Designing an antibody Fv against a Mesorhizobium DUF6894 protein

The target is a DUF6894 domain-containing protein from an unclassified Mesorhizobium: MVRDVRATMTIYYFDVEENGELTPDRAGVECTDFNHAKKEAVRAIVDMTRDALPDGDHHELQLTVRDKSGAVVLEVTLNFDARSGSR

The starting Fv, with heavy (HC) and light (LC) chains each numbered sequentially, is: VH: QVQLQQSGPRLVRPSQTLSLTCAISGDSVSSKGVSWSWIRQSPSRGLEWLGRTYSLNGWKNYYAVSVKSRITVNPDTSRNQFTLQLNSVTPEDTALYYCARSHPLGSSFNPFQYWGQGTLVTVSS VL: QSALTQPASVSGSPGQSITISCTGTSSVIGGYNGVSWYQQHPDKAPKVLLYDVSIRPSGVSSRFSGSKSGNTASLTISGLQAEDQADYHCSSTDSNYNRVFGGGTKLTVL

The predicted pose of the binder on its target:
Amino acid sequence: MVRDVRATMTIYYFDVEENGELTPDRAGVECTDFNHAKKEAVRAIVDMTRDALPDGDHHELQLTVRDKSGAVVLEVTLNFDARSGSR
Amino acid sequence: QVQLQQSGPRLVRPSQTLSLTCAISGDSVSSKGVSWSWIRQSPSRGLEWLGRTYSLNGWKNYYAVSVKSRITVNPDTSRNQFTLQLNSVTPEDTALYYCARSHPLGSSFNPFQYWGQGTLVTVSS
Amino acid sequence: QSALTQPASVSGSPGQSITISCTGTSSVIGGYNGVSWYQQHPDKAPKVLLYDVSIRPSGVSSRFSGSKSGNTASLTISGLQAEDQADYHCSSTDSNYNRVFGGGTKLTVL
């Protein structure tokens, strides 16, 4: 399917879930298209993890991208697990 | 729509604490990964970022080196707002103060898309 | 002394193109840092024109474009119009995650 690269910006909503606690995005972010929204979601989850490094053994961060109809179009997850060896 | 409404005194005497409030509508101050910043503007220094607070794996604060010893930015989840406290002010702290929001794509690199209306604070005897 | 250097003023005539530069260090501009540009009319809060070097939000004219080469980011305004007369600020993030702004550029449309 041919994408119209001259289309106007499209709004996407980036919900953040941290260790099961969901924070819905009520403001939205304008992106040029889905591929732009995907690149932004991946960059954001990495940046957020770097800015707020976990200080425990387990951390789960999920970014759910919804279009303006409310449909989920992408989920990005970044998990941290530290497992110590038994002695 | 996200809207930021500022309040606080416009005149502060030297050595006192400047306190400003930014009330948030259309979003929650506790939204994960969203940065809530204070920025000021003066004719001599232009725009100057002062600090931010955000919630991700606990509350985090980052402050500009120039004010780090005097500044506190606090969230208030019960009133859905965040505050600036700048201690020991001098006339050099006279400026137009803004609160601003970055979205989740707005980690430390993303733009300030939503701004408060600005509060001109004069520090004078 | 700003970590980002912009010209204090630039001018152009309607219909022309102008470019505003923003120069920093490799740690502030030259690396992987996203650069933002803000337009500010008198007595108004800044408005984002571009972010991540070249991305335009909705409502921003395609006459505004951005680029980065080495340690210099550039904002280009083509087809200059009277309403473009404003202050323009560049911004980035330093290696300590502090947000930094250029000194600002006053654009005069002649």

All structures and outcomes here are computed predictions, untested by experiment.

In round 1, what are glutamate in place of HC Tyr54, which grazes target Asp51, and valine in place of HC Leu56, which rests on target Met48 and Ala52, likely to do to binding? Likely diminish it. No reliable pose emerges, but glutamate may repel Asp51, and valine may fall short of the nonpolar patch.

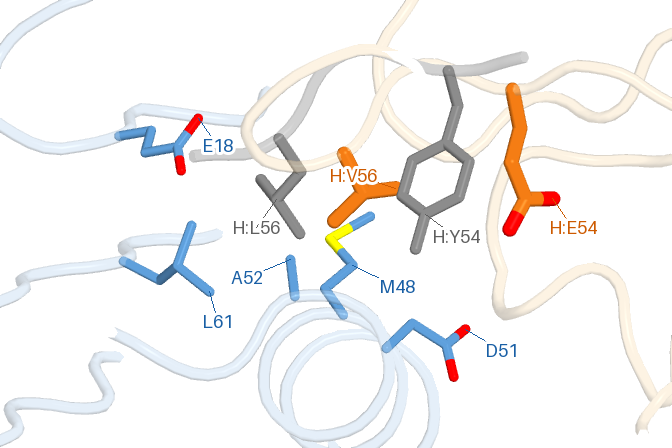
Glutamate at HC 54 and valine at HC 56 near target Met48, Asp51 and Ala52, with old side chains gray, new ones orange and target residues blue. Here and below, any dashes link polar atoms that lie close in one sampled model; the text goes by what most predictions agree on, which may be fewer bonds.

Round 2 puts histidine in place of HC Tyr54, phenylalanine in place of HC Tyr114 and lysine in place of LC Ser58. The tyrosines graze target Asp51 and Ala27, respectively; the serine meets target Met9 and hydrogen-bonds to Glu30. Would binding get stronger? No, it is predicted to weaken instead. Without a dependable pose, the cause stays open.

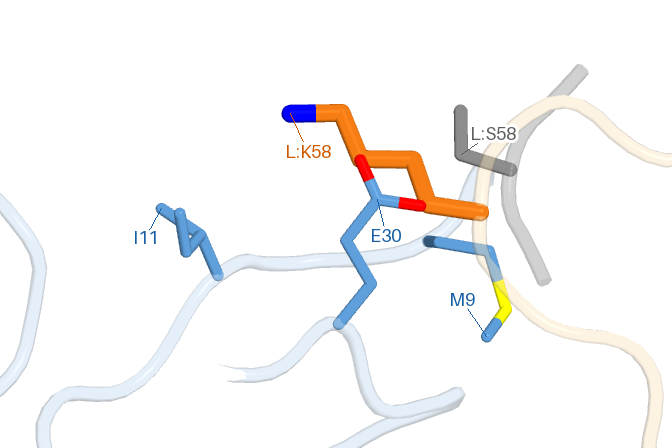
Lysine at LC 58, overlaid on the earlier pose, near target Met9 and Glu30.

Round 3 tries aspartate in place of both HC His103, which contacts target Phe14, Asp25 and Val29, and LC Tyr32, which has no steady partner. Is binding impaired? No, it is predicted to be preserved, and the starting design stays. HC Asp103 keeps only the Val29 contact, while LC Asp32 forms a salt bridge with target Arg43, so loss and gain may cancel.

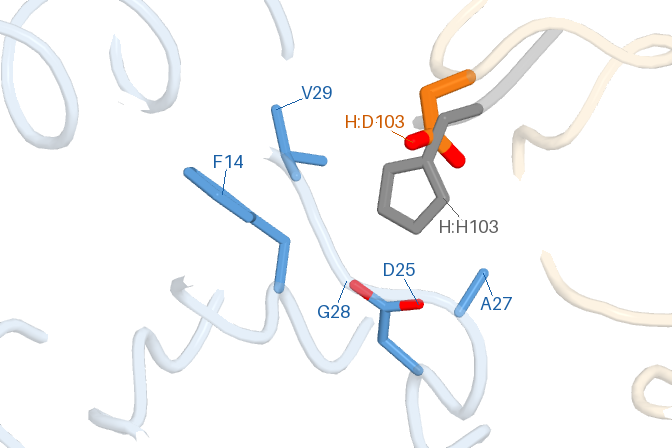
Aspartate at HC 103 near target Phe14, Asp25 and Val29.

Round 4 brings tryptophan in place of HC Leu56, against target Met48 and Ala52, and aspartate in place of HC Asn110, which lacks a steady contact. What is the likely effect on binding? Likely a decline. The pose is uncertain, though tryptophan may be too bulky for leucine's spot.

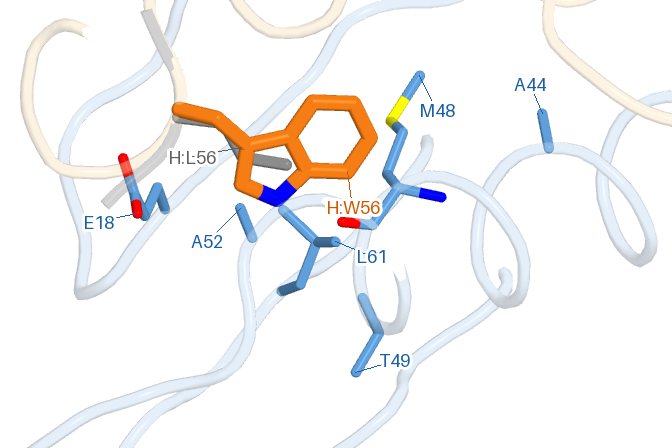
Tryptophan at HC 56, overlaid on the earlier pose, near target Met48 and Ala52.

Round 5 has arginine in place of HC Lys32, asparagine in place of HC Leu56 and tyrosine in place of HC Arg101. The lysine pairs with target Glu18 and Glu21, the leucine covers Met48 and Ala52, and HC Arg101 skims target Ala27. Would this binder hold more tightly? No, its modelled hold weakens. No pose is convincing, but polar asparagine plausibly suits the nonpolar patch poorly.

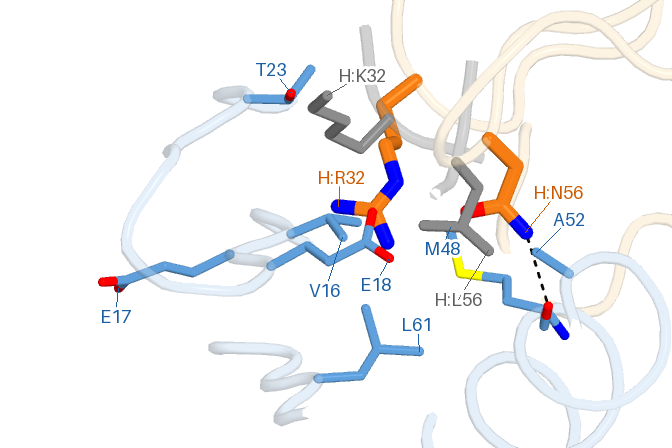
Arginine at HC 32 and asparagine at HC 56 near target Glu18, Met48 and Ala52.

Round 6 sets arginine in place of HC Leu105, aspartate in place of LC Tyr32 and phenylalanine in place of LC Ile55. The leucine lies against target Phe14, Val29 and Glu40, the tyrosine has no steady partner, and the isoleucine brushes target His36. Is binding impaired? Not at all; it is predicted to improve, making this the best design so far. HC Arg105 and HC Arg52 form salt bridges with target Asp51, LC Asp32 pairs with target Arg43, and LC Phe55 covers target Thr32 and His36. Matched charges and broader packing may both help.

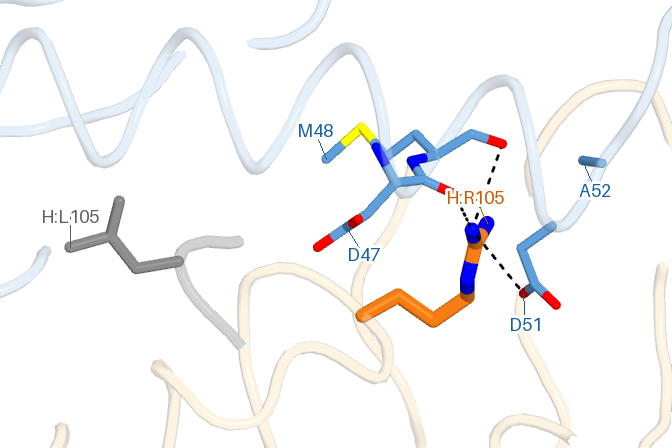
Arginine at HC 105 near target Asp47 and Asp51, with the old binder overlaid on the new pose.

Round 7 gives that design arginine in place of HC Ser31, methionine in place of HC Lys32 and valine in place of HC Leu56. On the target, the serine skims Thr23 and Arg26, the lysine bridges Glu18 and Glu21, and the leucine covers Met48 and Ala52. What is likely to happen to binding? It likely falls sharply. There is no trustworthy pose, but neutral methionine cannot keep the salt bridges, which may contribute.

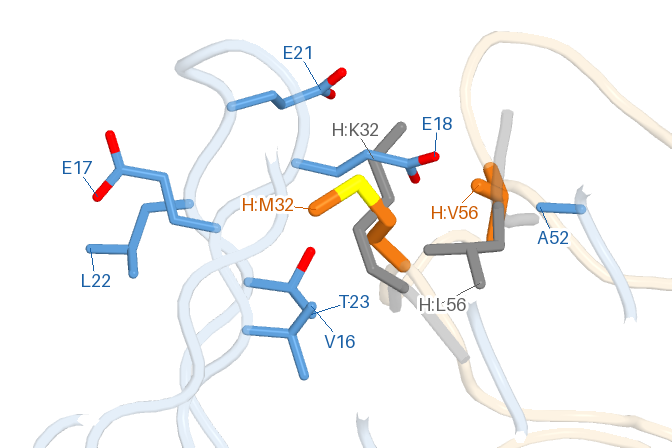
Methionine at HC 32 and valine at HC 56 near target Glu18, Glu21 and Ala52.

In round 8, would binding strengthen with histidine in place of HC Ser107 and tyrosine in place of HC Gln113, replacing residues that graze target Asp47 and Gly28? Yes, it is expected to, and both substitutions are kept. Their own contacts do not explain it: histidine only grazes Asp47 and tyrosine has no steady partner. The benefit may be indirect, as HC Lys32, Leu56 and Tyr114 gain contacts.

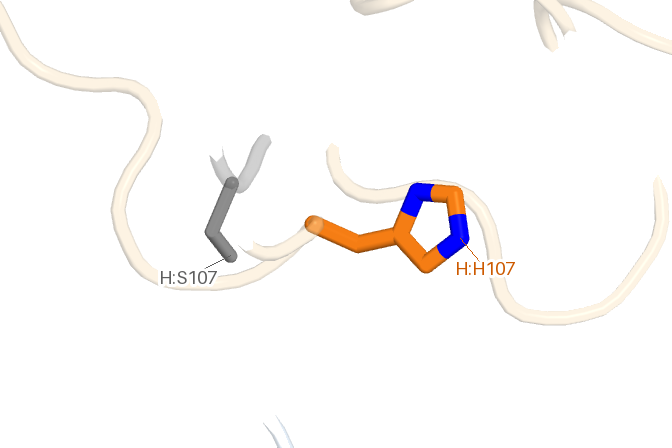
Histidine at HC 107, with the old binder overlaid on the new pose.

Round 9 uses tyrosine in place of HC Lys32, tryptophan in place of HC Pro104 and glutamate in place of HC Tyr113. The lysine bridges target Glu18 and Glu21, the proline meets target Met48, and HC Tyr113 is unengaged. Is binding impaired? Yes, in the prediction. The pose shifts, with HC Tyr32 lying along target Thr23 to Asp25 and the tryptophan against target Ala44 and Met48. This packing probably cannot repay the lost salt bridges.

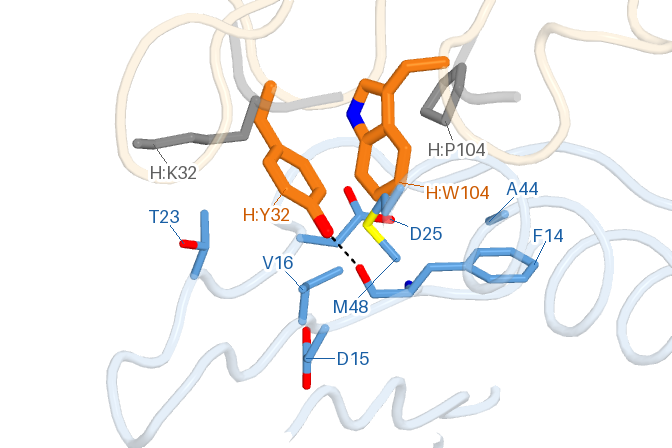
Tyrosine at HC 32 and tryptophan at HC 104 near target Thr23 and Met48, with the old binder overlaid.

Round 10 tries arginine in place of HC Asn57, which contacts target Glu18, Leu53 and His59, and glutamate in place of LC Asp52, which pairs with target Arg43 near Glu40. What is this likely to do to binding? Likely diminish it greatly. Yet the arginine adds a salt bridge to target Glu18, and the glutamate keeps Arg43 while hydrogen-bonding to target His36. The contacts do not explain the drop.

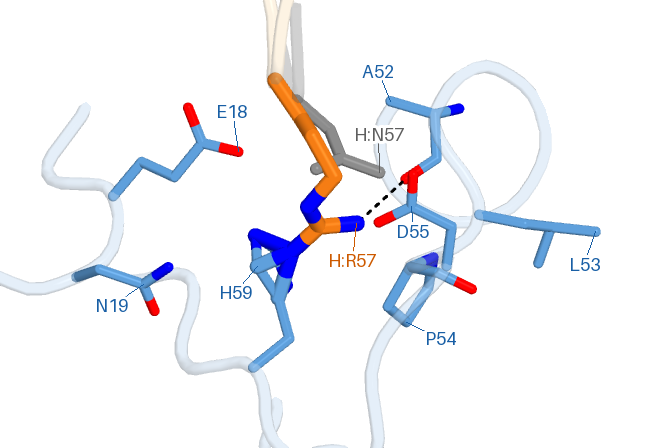
Arginine at HC 57 near target Glu18, Pro54 and His59.

Round 11 puts valine in place of HC Gly106, which makes a backbone hydrogen bond to target Asp47, and tyrosine in place of HC Ser108, which hydrogen-bonds to target Glu40 and Arg43. Would binding get stronger? No, it would likely weaken. Those bonds vanish: valine only skims target Asp47 and Asp51, and tyrosine finds no steady partner. Larger residues may fit this loop poorly.

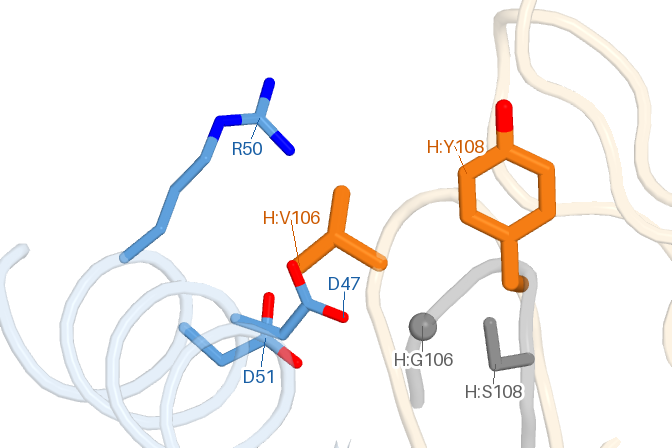
Valine at HC 106 and tyrosine at HC 108 near target Asp47 and Asp51, with the old binder overlaid.

In round 12, is binding impaired by valine in place of HC Asn57, which hydrogen-bonds to target Glu18 and Leu53, and leucine in place of HC Pro104, which rests on target Met48? Yes, computed binding suffers. Leucine keeps Met48 and valine keeps Glu18, but a nonpolar side chain cannot bond to the target's Leu53 backbone, which may account for some of the loss.

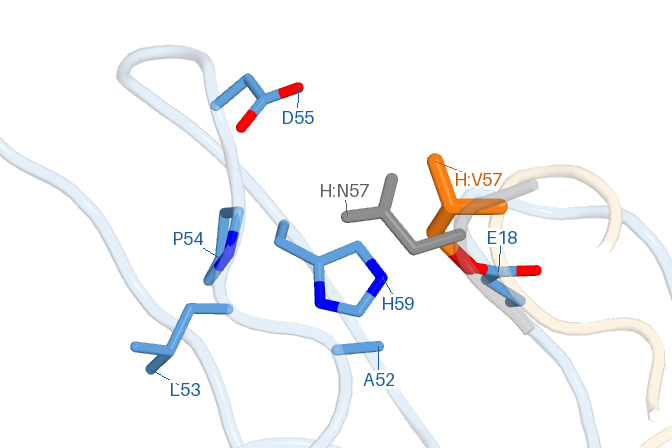
Valine at HC 57 near target Glu18, Leu53 and His59.

Round 13 brings arginine in place of HC Ser108, histidine in place of HC Tyr114 and serine in place of LC Asp52. HC Ser108 bonds to target Glu40 and Arg43, the tyrosine meets target Ala27, and the aspartate pairs with Arg43. How is binding likely to respond? Likely by weakening. All those contacts go, and the new arginine, despite a backbone bond to target Asp47, sits near target Arg50, where like charges may repel.

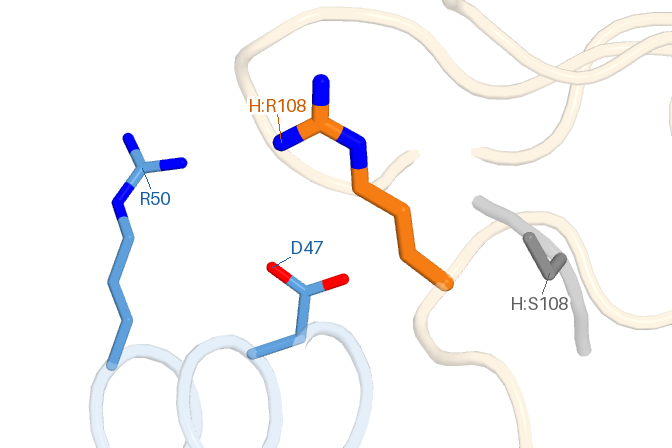
Arginine at HC 108 near target Asp47 and Arg50, with the old binder overlaid.

Round 14 has tyrosine in place of HC Ser108, asparagine in place of HC Tyr114 and tryptophan in place of LC Tyr51. The first two start with the same partners as before; LC Tyr51 contacts target Met9, His36 and the Glu30 backbone. Would binding tighten? No, it is predicted to loosen. Tryptophan lies against target Val29, His36 and Glu40 without the backbone bond, and both HC positions lose their partners. Lost hydrogen bonds may outweigh the new packing.

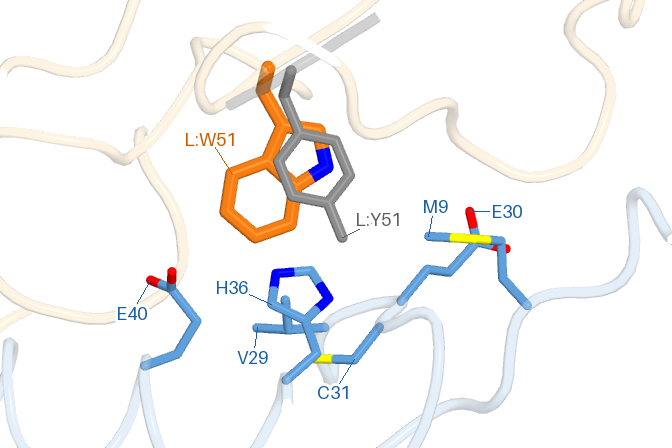
Tryptophan at LC 51 near target Val29, His36 and Glu40.

In round 15, is binding impaired by leucine in place of HC Arg105, which pairs with target Asp51, and lysine in place of HC His107, which grazes target Asp47? Not at all; predicted binding is enhanced, and both carry forward. Leucine merely brushes target Ala44, while lysine makes a backbone hydrogen bond to Asp47. That bond may help, and the arginine's salt bridge appears dispensable.

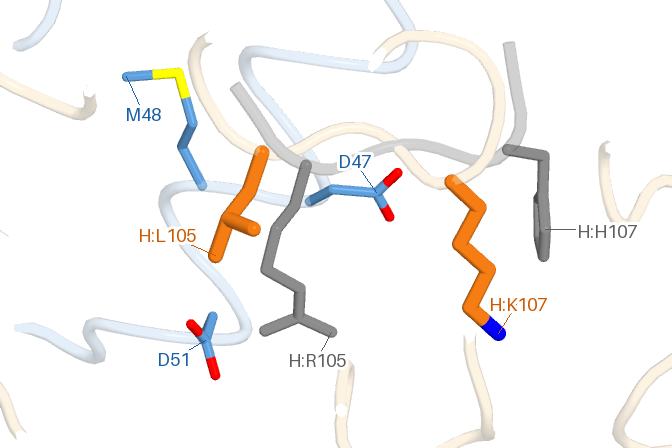
Leucine at HC 105 and lysine at HC 107 near target Asp47, Met48 and Asp51.

Round 16 sets proline in place of both HC His103 and HC Lys107, and asparagine in place of HC Phe109. On the target, the histidine contacts Phe14, Asp25 and Val29, the lysine bonds to Asp47, and the phenylalanine covers Val29, Cys31 and Glu40. What is this likely to do to binding? Likely enhance it, and all three stay. HC Pro103 meets target Val29, HC Pro107 meets target Asp47 and Asp51, and HC Asn109 hydrogen-bonds to target Glu40 beside Arg43. The prolines may stiffen the loop, and asparagine may better suit its charged neighbors.

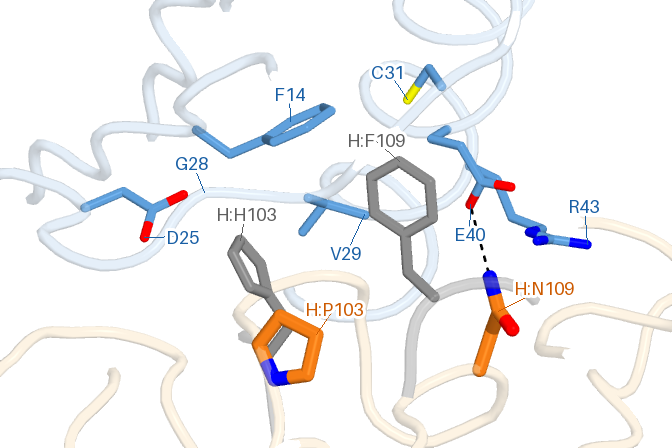
Proline at HC 103 and asparagine at HC 109 near target Val29, Glu40 and Arg43.

Round 16 gives the best design overall, predicted to bind far better than the start: VH: QVQLQQSGPRLVRPSQTLSLTCAISGDSVSSKGVSWSWIRQSPSRGLEWLGRTYSLNGWKNYYAVSVKSRITVNPDTSRNQFTLQLNSVTPEDTALYYCARSPPLGPSNNPFYYWGQGTLVTVSS VL: QSALTQPASVSGSPGQSITISCTGTSSVIGGDNGVSWYQQHPDKAPKVLLYDVSFRPSGVSSRFSGSKSGNTASLTISGLQAEDQADYHCSSTDSNYNRVFGGGTKLTVL

It differs from the start by HC Pro103, Pro107, Asn109 and Tyr113, and LC Asp32 and Phe55.

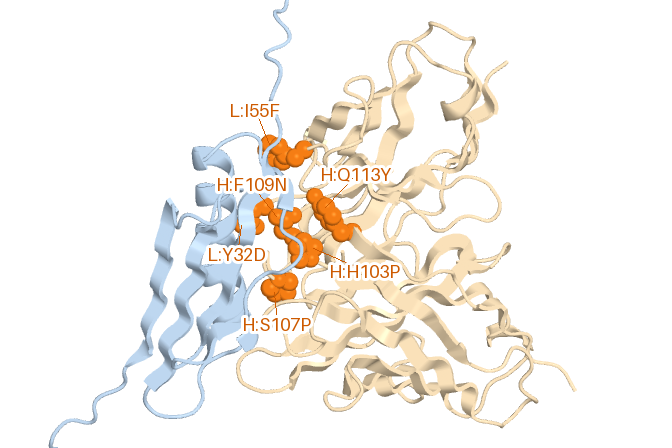
The final complex, with target pale blue, binder pale orange and changed side chains as orange spheres.

The predictions favor lysine at HC 32 for target Glu18 and Glu21, a mid-sized nonpolar leucine at HC 56 for target Met48 and Ala52, and asparagine at HC 57 for the nearby target backbone. In the third HC loop they favor prolines at 103 and 107, leucine at 105 against target Phe14 and Val29, and small polar residues at HC 108 and 109 for the target helix bearing Glu40 and Asp47. On LC they favor aspartates at 32 and 52 near target Arg43, an aromatic ring at 55 against target His36, and hydrogen bonds from LC Tyr51 and Ser58 to target Glu30. Because substitutions come in groups, each preference is an inference. The changes to avoid appear to be removing the charge at HC 32, replacing HC Leu56 or Asn57, and adding bulk at HC 108.